Student: What surface does this minibinder cover on its target, the ribonuclease P protein component from Candidatus Midichloriaceae?

Target: MTKSSVYNELLLNSNKVVGKYFVIVYKTNITKLDKKEELVNLNFGITASKKVGNAVKRNWCKRRIRLLVNQINIKDFTKTFYINIIARKFMIDKSFSLLKKDFDFCIKKITNYEKKSN

Starting binder: DIKELIKKFKDPLDRMLDKPVFGLDDVKDDIIEMKKIAEDLKEKAQDHREDIEEIEKELTKALKAKSIKELQKVLVDLLDKTDKAFGKILKAQ

Tutor: A helical patch where the target's positively charged R63, R64 and R66 lie alongside hydrophobic W60, L67 and F96 and polar N70 and Q71. The binder meets it with its first and fourth helices and a loop. All structures and binding outcomes here come from prediction, not laboratory measurement.

Student: In the opening round, how should the binder's L79M compare with the start?

Tutor: Likely much weaker. L79 rests against the target's R63, R64 and L67, and with methionine no reliable pose emerges. Branched leucine may fill that space better than a flexible chain.

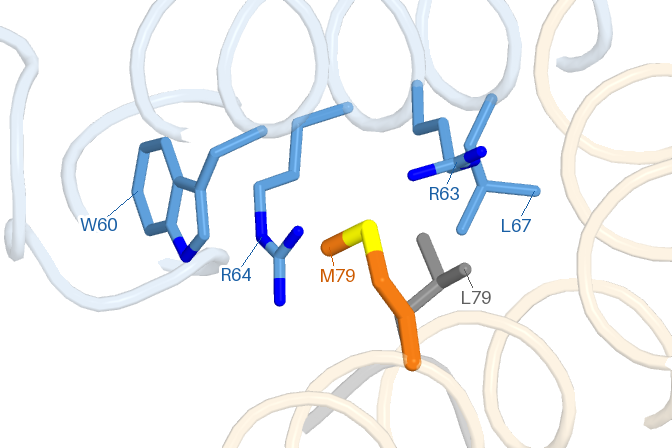
L79M overlaid on the earlier pose near W60, R63, R64 and L67, with the old side chain gray, the new orange and target residues blue. Here and below, any dashes link polar atoms that lie close in one sampled model; the description keeps to bonds found in a majority of the models.

Student: How would you characterise Q72L?

Tutor: Very unfavourable, by prediction. Q72 hydrogen-bonds to the target's N70 backbone and touches Q71. Leucine's side chain cannot make that bond, perhaps why the placement becomes uncertain.

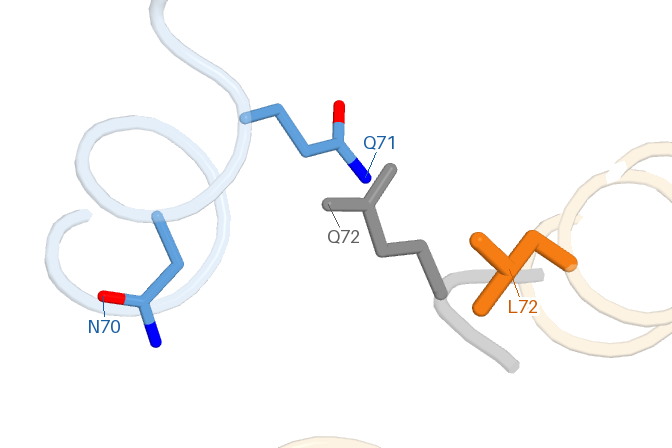
Q72L beside the target's N70 and Q71.

Student: Would D18P be a step backward?

Tutor: Yes, predicted binding worsens sharply. D18 forms a salt bridge with the target's R66. Proline removes the charge and may distort the first helix, and no convincing complex remains.

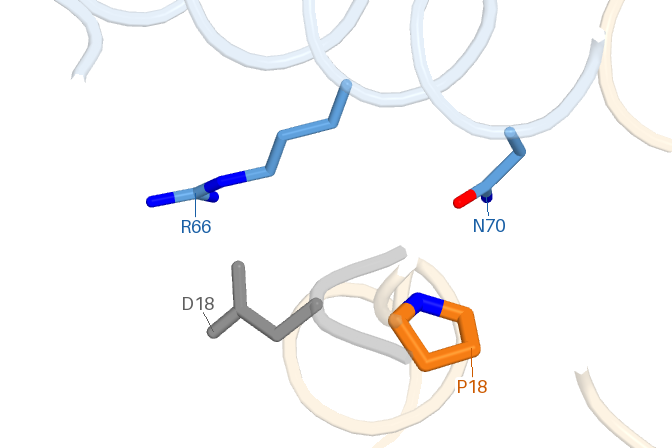
D18P beside the target's R66 and N70.

Student: With V21E, is the complex more or less stable?

Tutor: Far less stable, as modelled, with no dependable pose. This loop valine only grazes the target's N70 and I74, so its contacts hardly explain the loss.

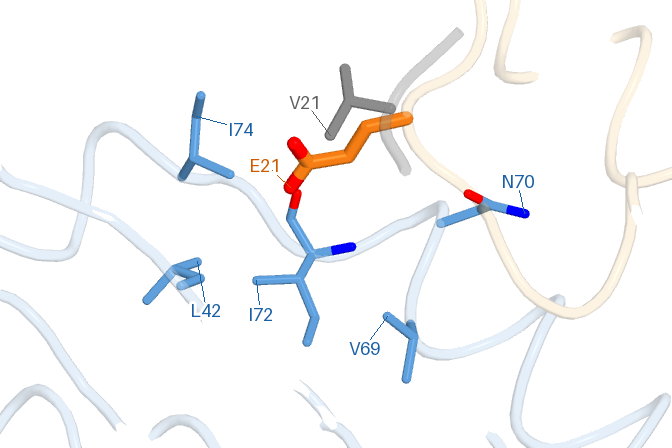
V21E overlaid on the earlier pose near the target's V69, N70 and I74.

Student: Does L75M+V76A+L79Q improve complementarity?

Tutor: No, expected binding falls steeply. In the fourth helix, L75 meets the target's L67, V76 meets F96, and L79 meets R63, R64 and L67. Altering this hydrophobic face leaves the docking unresolved, but no single replacement can be blamed.

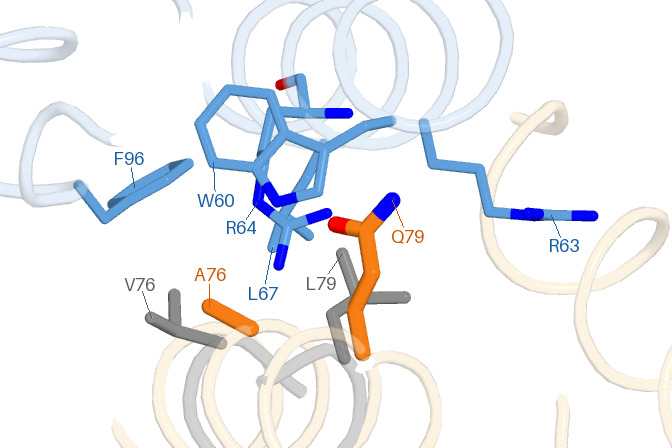
L79Q and V76A overlaid on the earlier pose near the target's R64, L67 and F96.

Student: What's the verdict on L17M?

Tutor: Much weaker predicted binding, without a trustworthy pose. L17 nestles against the target's R63, R66 and L67 while its backbone bonds to N70. Methionine is also hydrophobic, so shape probably matters.

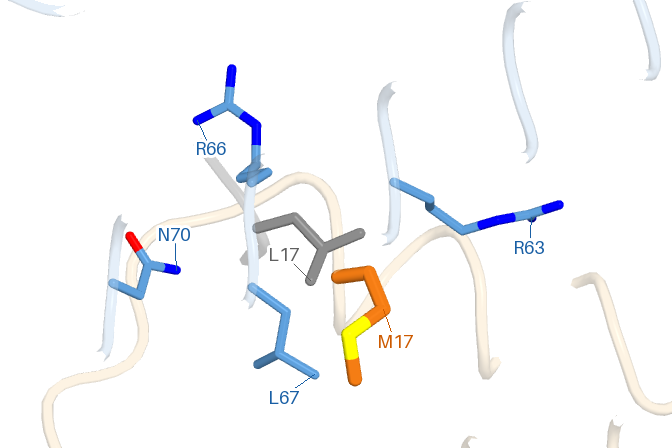
L17M among the target's R63, R66, L67 and N70.

Student: What outcome do you expect for D83E?

Tutor: Likely weaker than the start. Both acids hydrogen-bond to the target's W60 and pair with R64, so the contacts don't explain it. Ordering the longer side chain may cost more.

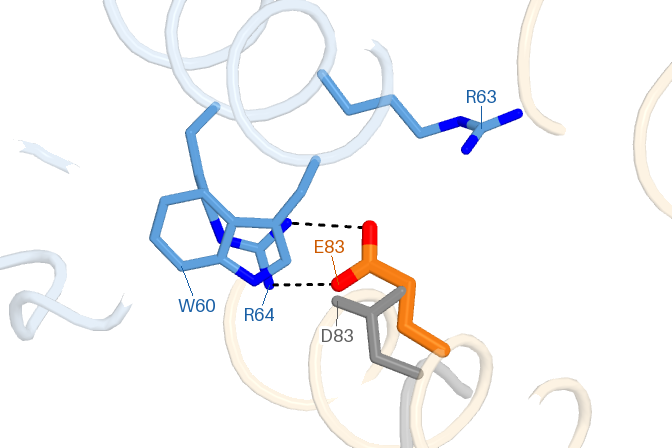
D83E beside the target's W60, R63 and R64.

Student: What effect does D18R+Q72N+D83G have?

Tutor: Computed binding suffers badly, and the pose is unclear. The binder gives up the acids paired with the target's R66 and R64, puts positive charge near R66, and shortens the amide reaching N70. Any of these could contribute.

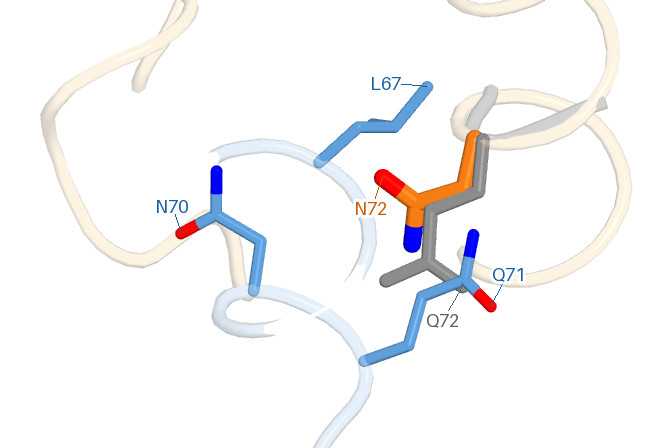
Q72N overlaid on the earlier pose near the target's L67, N70 and Q71.

Student: Is L13M a setback?

Tutor: No, a predicted step forward, making this the best design so far. Methionine lies against the target's R63 as leucine does, while the binder's L17 loses its backbone bond to N70. The contacts don't account for the gain, though methionine may follow arginine's hydrocarbon stem better.

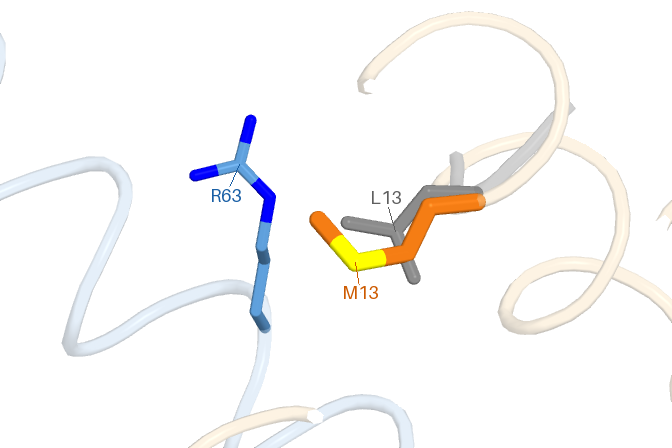
L13M beside the target's R63.

Student: Would adding V76A make that complex more or less stable?

Tutor: More stable, by prediction, so it stays. Valine touches the target's L67 and F96, alanine only F96. The binder's L17 regains its bond to N70, V21 bonds to N70 backbone to backbone, and I68 meets the target's Q71. A smaller side chain may let the binder settle closer. The earlier triple's loss therefore probably involves its other replacements.

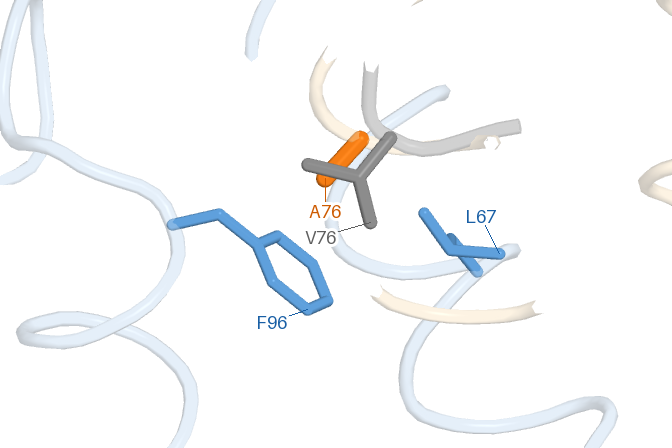
V76A beside the target's L67 and F96.

Student: Does L17V+P20L+L75A give a better fit?

Tutor: No, modelled binding is far worse, with no settled pose. Both binder leucines touching the target's L67 shrink, plausibly leaving a gap, while P20 only brushes N70. Their separate effects are unknown.

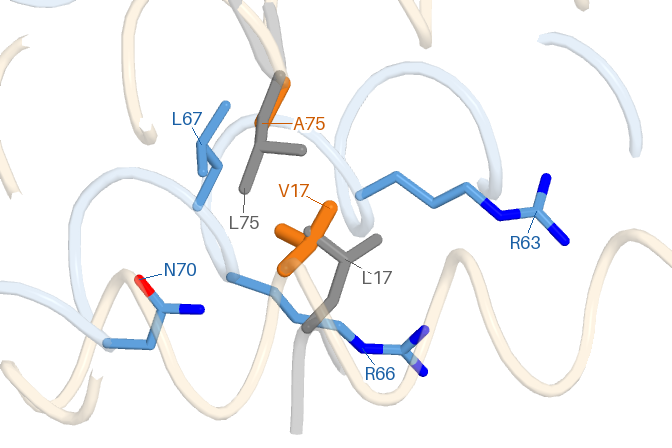
L17V and L75A overlaid on the earlier pose near the target's R63, R66, L67 and N70.

Student: And the verdict on Q72M?

Tutor: Strongly unfavourable for predicted binding. In the best design so far, Q72 hydrogen-bonds to the target's K100 and L67 backbone and touches Q71 and F96. Methionine merely rests on N70 and Q71, and the binder's V21 backbone bond and I68 contact disappear. As with leucine, the missing amide seems important.

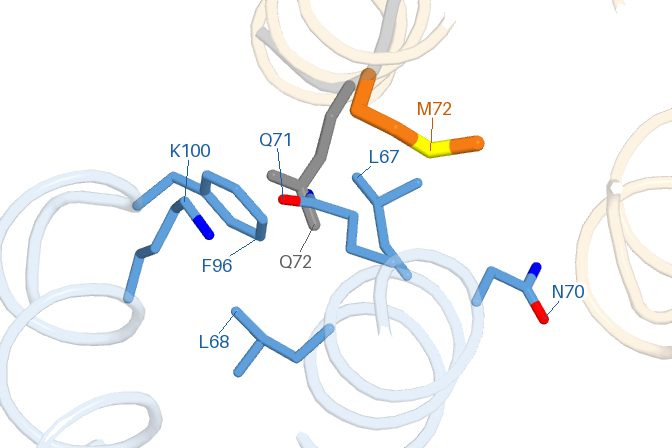
Q72M near the target's L67, N70, Q71, F96 and K100.

Student: How should K69L compare with the best design so far?

Tutor: Likely much weaker. Neither side chain holds a steady target contact, yet the binder's I68 leaves the target's Q71, and Q72 loses its bond to the L67 backbone. The effect looks indirect, perhaps a shift of the fourth helix.

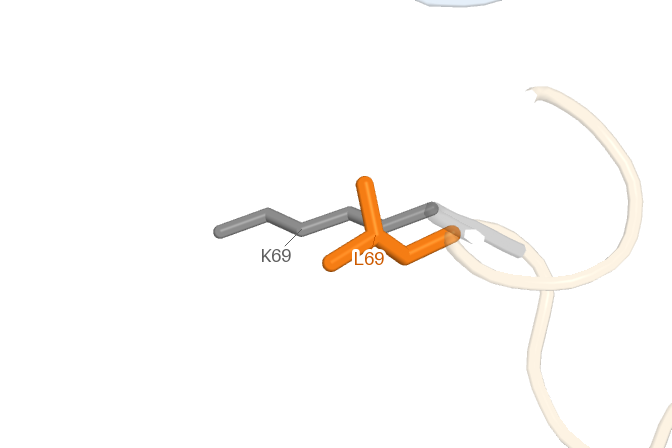
K69L, with no target residue close enough to draw.

Student: How would you describe the effect of D80Y?

Tutor: Expected binding suffers heavily, and no clear pose survives. D80 makes a salt bridge with the target's R64, which bulky, neutral tyrosine presumably cannot replace.

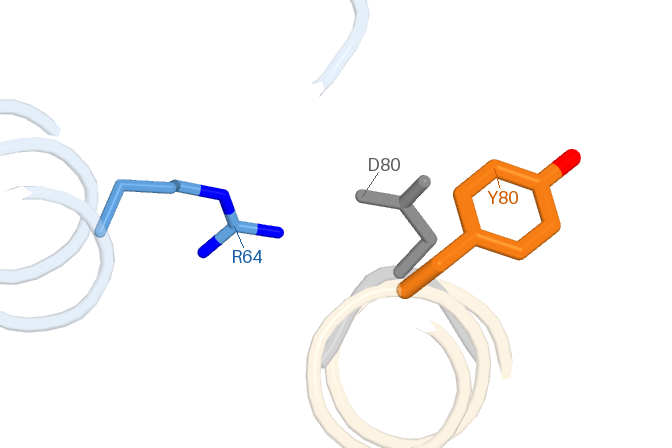
D80Y beside the target's R64.

Student: Would P20R+F22L+K57D set the binder back?

Tutor: No, it is a predicted advance, and all three are kept. In the loop, R20 only skims the target's N70 and I74. Position 22 and the third helix's position 57 have no lasting target contact before or after. The binder's I68 backbone gains a hydrogen bond to Q71, possibly through rearrangement, but no one replacement earns the credit.

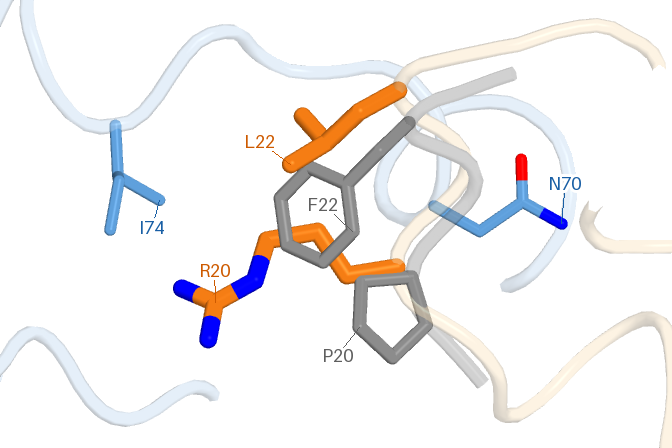
P20R and F22L near the target's N70 and I74.

Student: Does L17F+I68P+L79M raise or lower the complex's stability?

Tutor: It lowers computed stability greatly, leaving the pose in doubt. Phenylalanine may crowd L17's place against the target's R63, R66 and L67, and proline may disturb the backbone bonded to Q71. L79M, facing R63 and R64, already fares badly alone, though the shares here are inseparable.

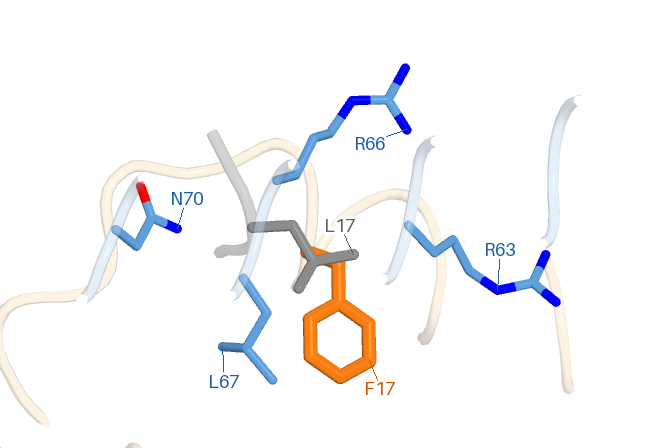
L17F among the target's R63, R66, L67 and N70.

Student: Does Q72M improve complementarity in the updated design?

Tutor: No, predicted binding again drops sharply. Methionine trades glutamine's bonds to the target's L67 and K100 for simple contact with N70 and Q71. The binder's M16 and V21 also lose their backbone bonds to N70, suggesting that glutamine helps seat this whole region.

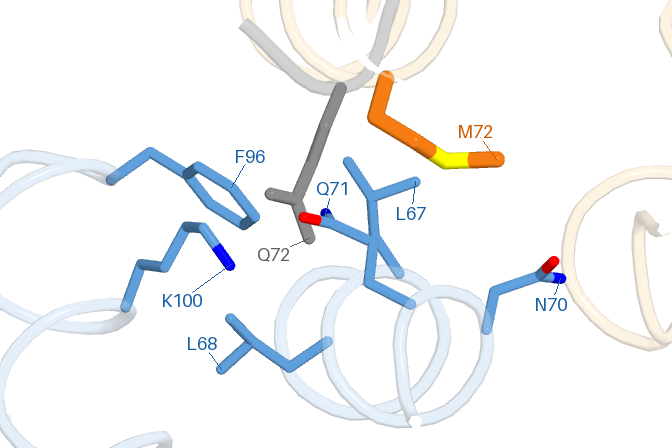
Q72M in the updated design, near the target's L67, N70, Q71, F96 and K100.

Student: What's your verdict on D18A?

Tutor: Far weaker expected binding, with no credible pose. Alanine suits helices but cannot pair with the target's R66. Together with the proline result, that points to the lost charge.

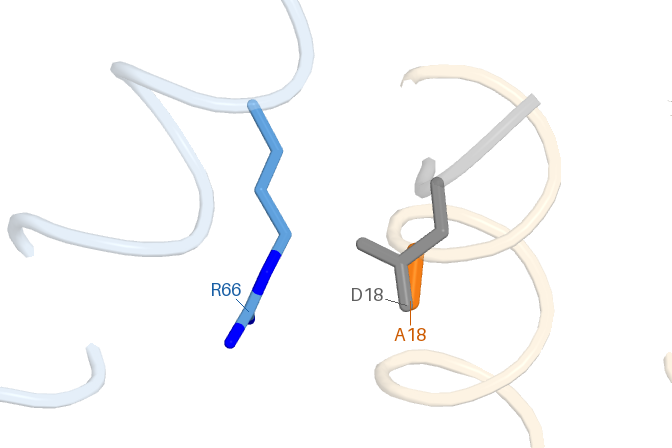
D18A beside the target's R66.

Student: Which design is best overall?

Tutor: The one carrying L13M+P20R+F22L+K57D+V76A. Its predicted binding is far better than the start's, and its interface is modelled with confidence.

Final binder: DIKELIKKFKDPMDRMLDKRVLGLDDVKDDIIEMKKIAEDLKEKAQDHREDIEEIEDELTKALKAKSIKELQKVLADLLDKTDKAFGKILKAQ

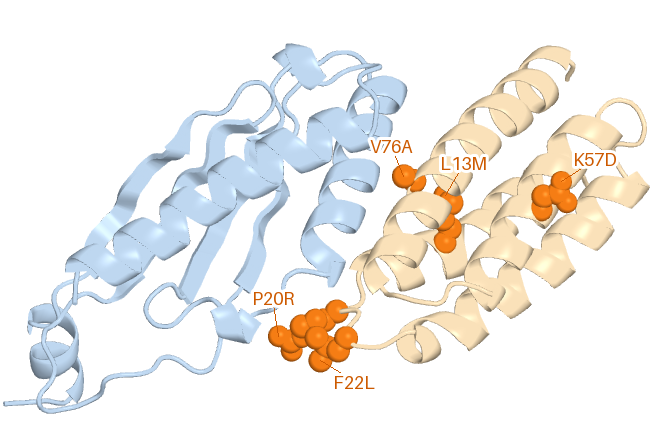
The whole final complex, with the target pale blue, the binder pale orange and side chains differing from the start as orange spheres.

Student: So what does this target want from a binder?

Tutor: The predictions favor acids facing its arginines: binder D18 at R66, and D80 and D83 at R64, with aspartate preferred over glutamate at 83. D14 also pairs with R63 and R66, though it is never varied.

Among the binder's hydrophobic positions, they favor leucine at 17 and 79, methionine at 13 and a small alanine at 76, facing the target's F96. L75 covers the target's L67 but is never changed alone. Binder Q72 supplies an amide for the target's K100 and L67 backbone, while the backbones of binder M16, L17 and V21 hold N70, and that of I68 holds Q71.

The changes to avoid, by prediction, are removing those acids, swapping the leucines at 17 or 79 for methionine, making 72 hydrophobic, and placing glutamate at 21 or leucine at 69, even though those last two positions start with little or no target contact.